# Fitting a minibinder to rubrerythrin

Let's begin with a phenylalanine, its ring lying among leucines, isoleucines and charged side chains on a largely helical surface. It belongs to our target, rubrerythrin from Thermodesulforhabdus norvegica.

Here is the target sequence: MALRLEENGEAYYRQAAEHARSCGMPQKVADLWKKLAEDEREHRKMFMEMKKSFLQGTDIDIKEKVGSWYIVEAIGNRLFSFDPACAFSASEPKDIIGIARGVEEDSIRFYEFLRKLVDNETVLSIIKRIIDEERGHVEHLDRLLAGL

And here is our starting minibinder, 83 residues long: DRERERREREAAIELARIMIRFKRAVKKEDIEKLLELIREARRWIRRNRDVSKFGRRLGQALLDLIEETYPKFKARRERAAAQ

This is the structural model for those sequences.
Amino acid sequence: MALRLEENGEAYYRQAAEHARSCGMPQKVADLWKKLAEDEREHRKMFMEMKKSFLQGTDIDIKEKVGSWYIVEAIGNRLFSFDPACAFSASEPKDIIGIARGVEEDSIRFYEFLRKLVDNETVLSIIKRIIDEERGHVEHLDRLLAGL
Amino acid sequence: DRERERREREAAIELARIMIRFKRAVKKEDIEKLLELIREARRWIRRNRDVSKFGRRLGQALLDLIEETYPKFKARRERAAAQ
């Protein structure tokens, strides 16, 4: 099961890109949304890599590892179960950007919580990379807000 | 402020402990522990109303998952006892 956080983030950014085109916004804005969508797709791949690394340990009960990761996915999917189409019903540019920014900040908080639950260095390294990229997304969204 | 950030971190650690104990209770099918964890998660929520909105949502998500799990295990034990 893919984590809804990354799937819904990608879908939201793709819709934002299409919306920017349909409203006649600069191509630069649509391109930024598309870039953010591509980054969220890469984060989905990185999350699957974390799951694979977490489950490959040789000295730990595999049944316990699977159970732990299941709970992480269940919590994450509950937190990020929003429908991107419904969330996109806000039509003002500041509202679209504001929703995206809030989701990015919530994802950072989720991955920081996940850091507390793991001690595998490979998983921690992947989490750090995702957090750094999500912080970069917040910075880009703040630039868009300032340009309004 | 710094005190609010410290409380946020401490609240998150406590919630992680509940999550670990929940995992253990599920593995052991410990129905009494699941009920205890529901009470502990509810207490956590009452004690941590001033943490971030996301922190409160995280606590609620864990409570909902435990509350969803408990009746499934209870029903399974009741069916087994009826055999």

That phenylalanine is target F113, and the binder meets it with helices 1 and 3. Every structure and binding change you'll see comes from computation, with nothing measured at the bench. Each design is made from, and compared with, the best so far, the incumbent.

## 1. K23->R and E68->K

On helix 1, K23 touches target S68 and I71; on helix 3, E68 forms a salt bridge with target R78. This variant's predicted affinity probably stays level with the incumbent's, so we keep neither replacement. R23 hydrogen-bonds to S68 but leaves I71, while K68 puts like charges together. The effects may cancel, or both be small.

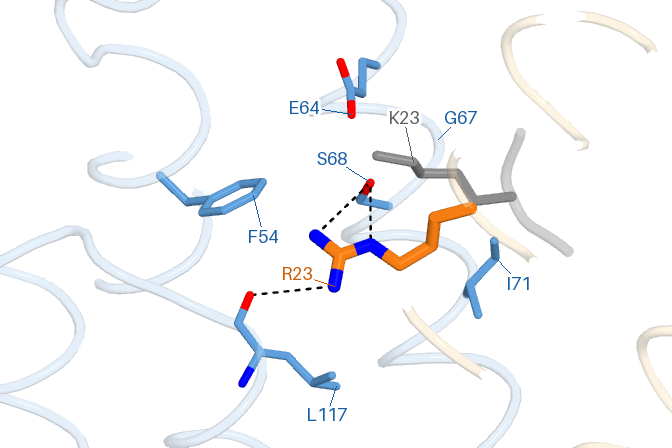
K23->R near target S68 and I71, with the old side chain gray, the new one orange and target residues blue. Only one of the repeated predictions is pictured each time, with dashes for its possible hydrogen bonds; the discussion ignores those that don't recur across predictions.

## 2. F54->M and E68->A

F54, on helix 3, nestles among target L79, F80, D106, R109 and F110, while E68 pairs with target R78. For these replacements, the prediction is that binding worsens. No reliable placement emerges. Methionine may fill the ring's space poorly, though alanine also gives up the salt bridge.

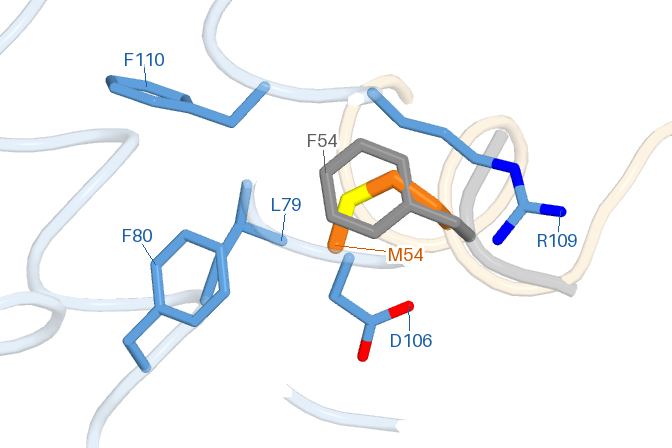
F54->M among target L79, F80, D106, R109 and F110.

## 3. F22->L and E67->K

F22, on helix 1, rests on target I71; E67 has no lasting partner. Note the result: predicted affinity improves, and this becomes the incumbent. L22 keeps I71, and K67 stays uninvolved. Elsewhere, binder E29 gains a salt bridge with target K63, and binder F54 leaves target F80. A small repositioning may explain the gain, but we can't credit either replacement alone.

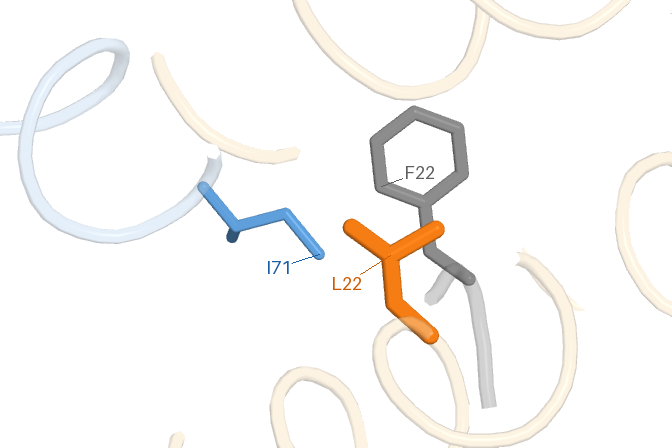
F22->L beside target I71.

## 4. A16->L, F54->Y and E68->P

A16, on helix 1, lies against target F113 and K116, F54 sits by target F110, and E68 pairs with target R78. Predicted affinity sinks far below the incumbent's, and the binder's position becomes uncertain. Leucine could crowd the interface, tyrosine could bury a hydroxyl, and proline could disrupt helix 3.

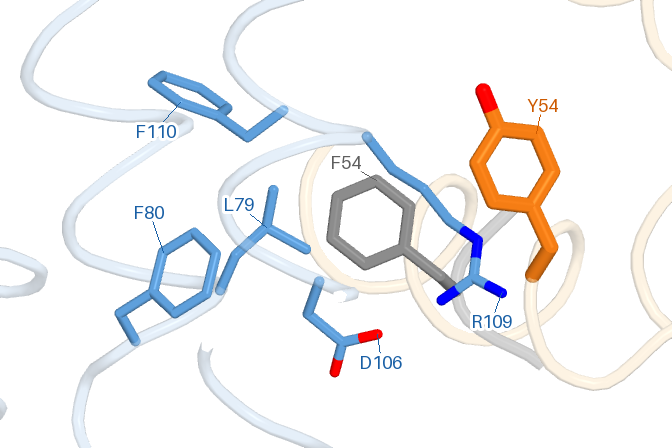
F54->Y near target L79 and F110, with the variant laid onto the incumbent's pose.

## 5. F54->M and R57->E

Both old residues touch target L79; R57 also hydrogen-bonds to its backbone and forms a salt bridge with target D106. The computed consequence is that binding worsens greatly. We have no trustworthy structure, but losing the ring while bringing a negative charge toward D106 plausibly hurts twice.

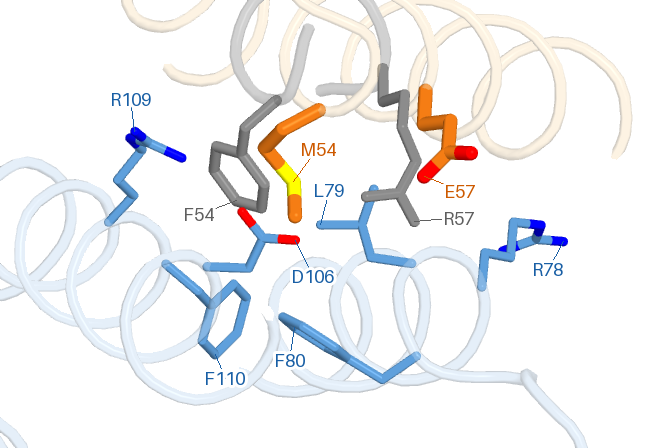
F54->M and R57->E near target L79, D106 and F110.

## 6. A16->E, A61->E and E68->L

A16 meets target F113 and K116, while A61 and E68, on helix 3, meet target R78. This combination weakens predicted affinity sharply and leaves the complex unresolved. Despite the positive charges nearby, burying glutamates where alanines fit may be costly, and leucine cannot form a salt bridge.

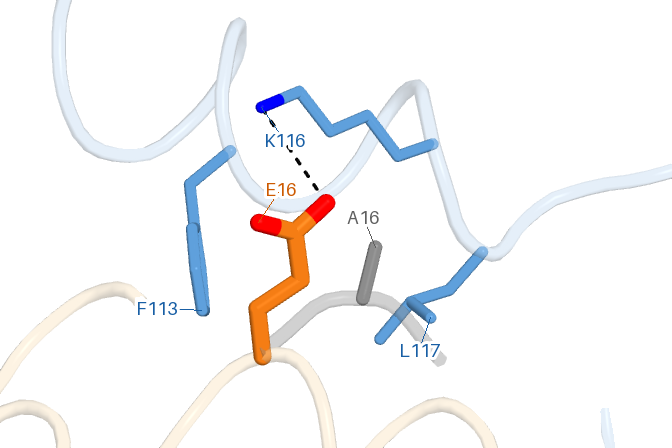
A16->E beside target F113, K116 and L117.

## 7. K23->E and L58->I

K23 lies on target S68 and I71, and L58, on helix 3, on target F113. The variant's modelled affinity probably falls below the incumbent's. E23 touches target G67 instead, while I58 keeps F113. Binder I13 and A16 leave target K116, and A16 trades target F113 for L117, suggesting that helix 1 slips into a poorer fit.

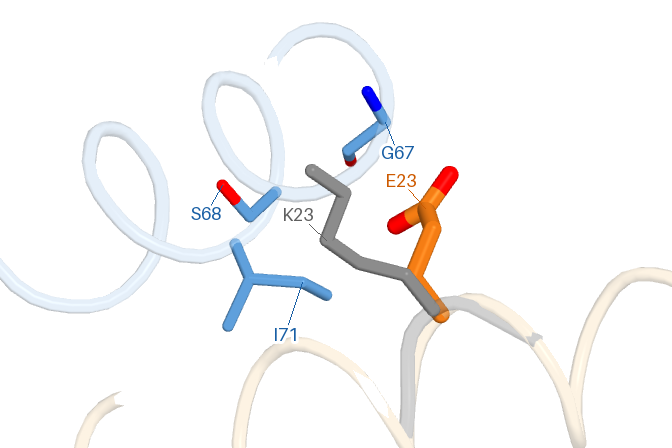
K23->E near target G67, S68 and I71, with the old binder laid onto the new pose.

## 8. E29->F, R57->E and A61->M

E29, in a loop, pairs with target K63; R57 holds target L79 and D106; A61 touches target R78. Here the prediction is that binding worsens greatly, with no dependable arrangement to inspect. Giving up the salt bridges at 29 and 57 is one plausible cause.

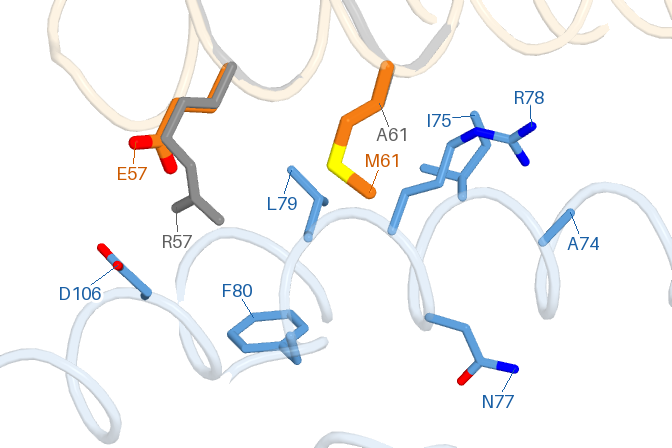
R57->E and A61->M near target R78, L79 and D106, with the variant overlaid on the incumbent's pose.

## 9. A12->S and K23->F

On helix 1, A12 only grazes target F113 and K116, and K23 contacts target S68 and I71. Note this pair's effect: predicted affinity improves greatly, giving a new incumbent. S12 remains marginal, while F23 keeps lysine's partners and adds target L117. Binder M19 loses target I75. A ring probably suits this nonpolar patch better than a charge, though serine may contribute.

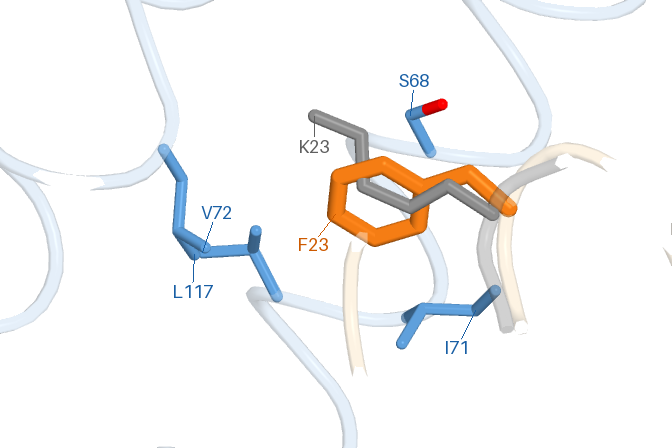
K23->F among target S68, I71, V72 and L117.

## 10. S12->N and L35->A

S12 brushes target F113 and K116; L35, on helix 2, has no regular contact with the target. Expected affinity drops far below the incumbent's. N12 now leans on K116, and A35 stays outside the interface, so the contacts don't explain the loss. Perhaps trimming leucine destabilizes the binder's own fold.

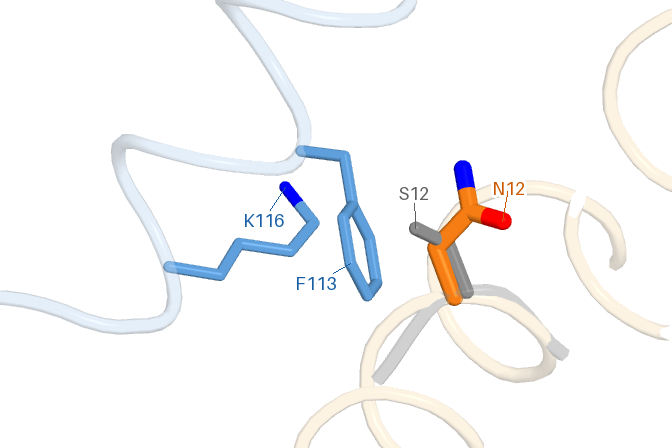
S12->N beside target F113 and K116.

## 11. M19->V, A61->I and L62->I

M19, on helix 1, spans target I71, V72, F113 and L117. On helix 3, A61 touches target R78, and L62 target I75. The modelled consequence is that binding improves, and all three replacements carry forward.

V19 keeps only F113 and L117, but I61 adds target L79 and I62 adds target F113. That nonpolar packing may outweigh the losses, which include binder R57's salt bridge to target D106 and binder L65's contact with target I71.

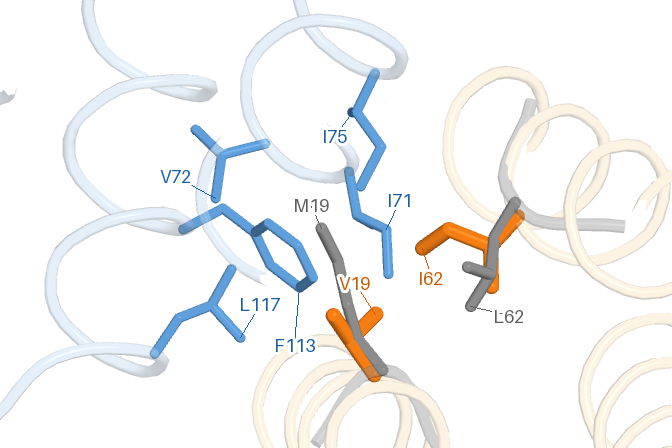
M19->V and L62->I near target I71, I75, F113 and L117.

## 12. E8->D and L58->F

E8, on helix 1, has no consistent partner; L58 rests on target F113. This pair weakens predicted affinity. F58 reaches target I75 and L79 as well as F113, yet binder I62 loses F113. The ring may displace its neighbor, so touching more need not mean fitting better.

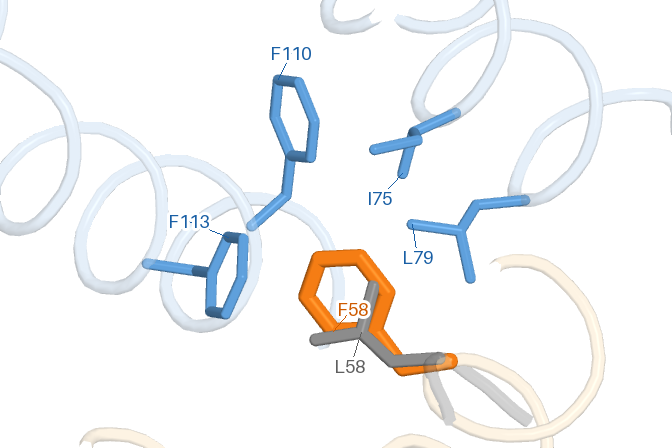
L58->F among target I75, L79, F110 and F113.

## 13. L15->E and E68->R

L15, on helix 1, lies against target F113, and E68 pairs with target R78. Computed affinity sinks far below the incumbent's, without a convincing docked position. Both replacements look chemically unfavorable: a carboxylate by an aromatic ring, and an arginine facing another.

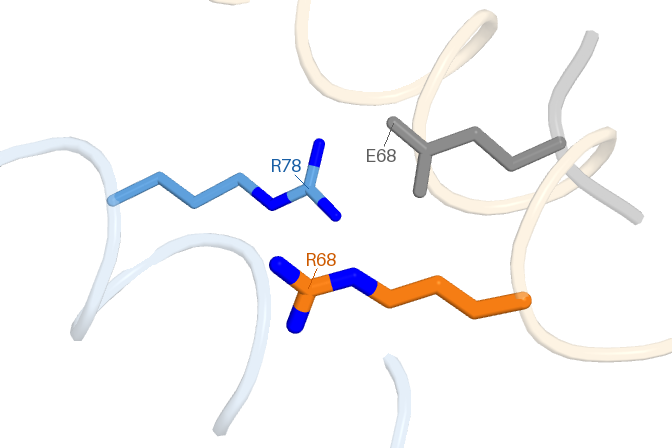
E68->R beside target R78, with the variant superimposed on the incumbent's pose.

## 14. L58->V and I62->R

Both old residues touch target F113, and I62 also meets target I75. For this pair, predicted binding worsens greatly. The geometry is uncertain, but valine may leave a gap while arginine forces a charge into the nonpolar center.

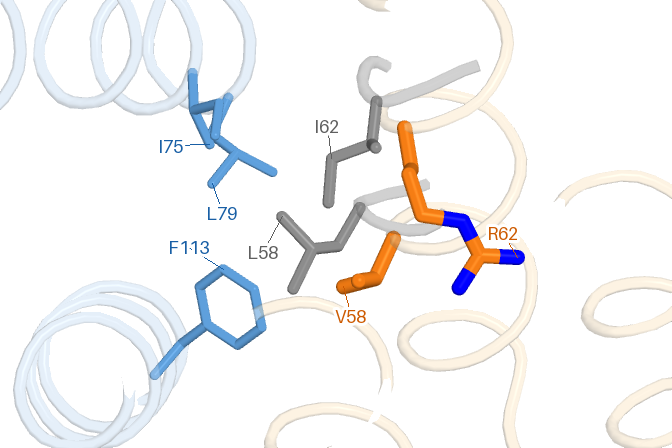
L58->V and I62->R near target I75, L79 and F113, with the variant laid onto the incumbent's pose.

## 15. K27->A and L65->M

K27, on helix 1, forms salt bridges with target D61 and E64; L65, on helix 3, touches target A74, I75 and R78. Note the outcome: predicted affinity improves, and we adopt both replacements. A27 still touches E64, M65 adds target I71, and binder V26 now reaches I71 too. Closer packing there may be worth more than salt bridges, which often yield little when exposed to water.

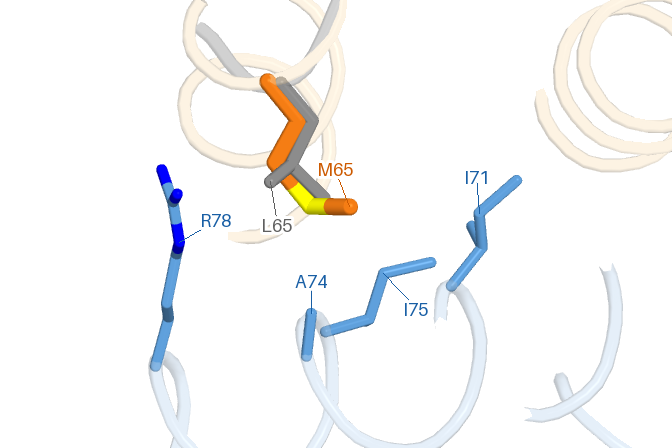
L65->M beside target I71, A74, I75 and R78.

## 16. R57->I, I61->E and I62->L

R57 hydrogen-bonds to the backbone of target R78 and L79, I61 rests on those residues, and I62 touches target I75 and F113. Predicted affinity falls far below the incumbent's, and no clear binding mode appears. Isoleucine cannot supply arginine's hydrogen bonds, and glutamate probably sits poorly against L79.

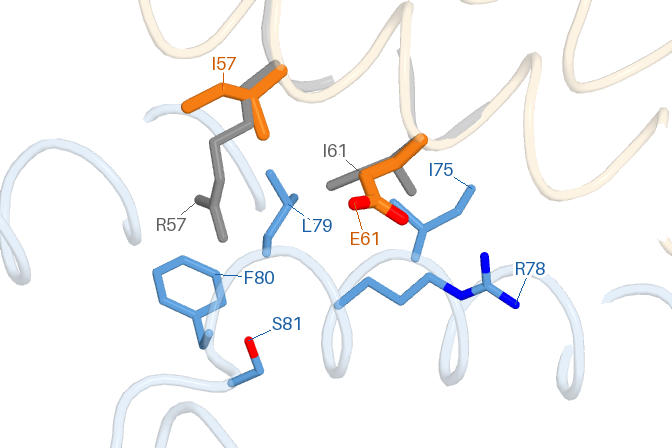
R57->I and I61->E near target R78, L79 and F80, with the variant overlaid on the incumbent's pose.

## 17. L15->P, F23->L and R57->N

L15 touches target F113, F23 covers target S68, I71 and L117, and R57 holds the target backbone at R78 and L79. The computed consequence is far weaker binding, with the placement in doubt. Proline may break helix 1, and the other new side chains may fall short of their partners.

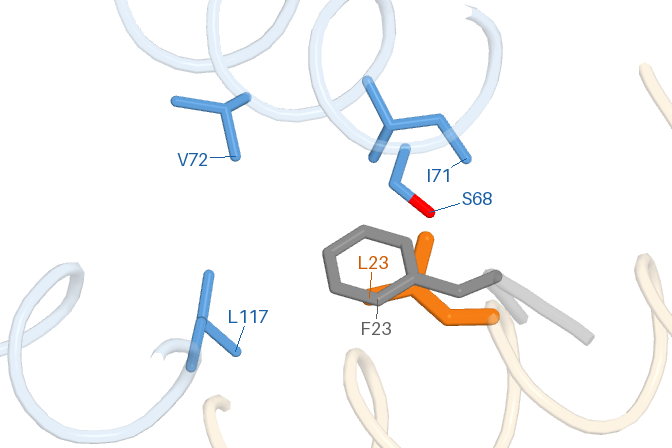
F23->L near target S68, I71 and L117.

## What this target wants

Design 15 is the overall best, predicted to bind far better than the start, with a confidently modelled interface. It carries A12->S, M19->V, F22->L, K23->F, K27->A, A61->I, L62->I, L65->M and E67->K.

Here is its sequence: DRERERREREASIELARIVIRLFRAVAKEDIEKLLELIREARRWIRRNRDVSKFGRRLGQIILDMIKETYPKFKARRERAAAQ

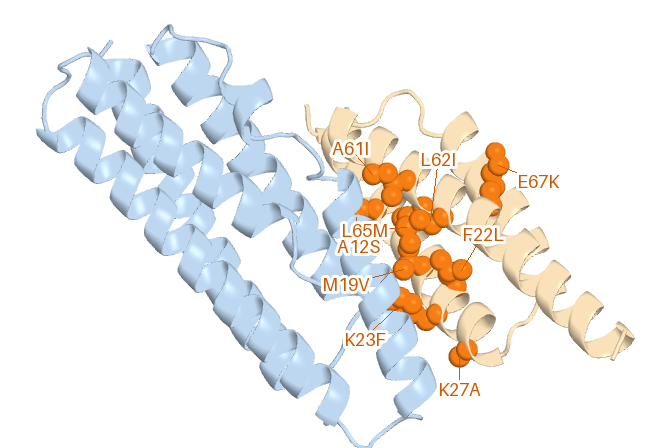
The final complex, with the target pale blue, the binder pale orange and side chains that differ from the start as orange spheres.

Because replacements always come in groups, our lessons about single positions are inferences. The predictions favor a nonpolar cover for target F113, made from binder L15, a small A16, V19, L58 and I62. Around target I71, they favor an aromatic ring at binder position 23, supported by L22, V26 and a flexible M65. Around target L79, they favor binder F54 and I61, with R57 reaching the target backbone. At the rim, binder S12 hydrogen-bonds to target K116, and binder E68 pairs with target R78, although design 1 holds level without that bridge.

The predictions argue against charges at binder positions 15, 16, 61 and 62, prolines in the contacting helices, and replacing F54, R57 or L58. Above all, they favor snug nonpolar packing, even at the price of a salt bridge.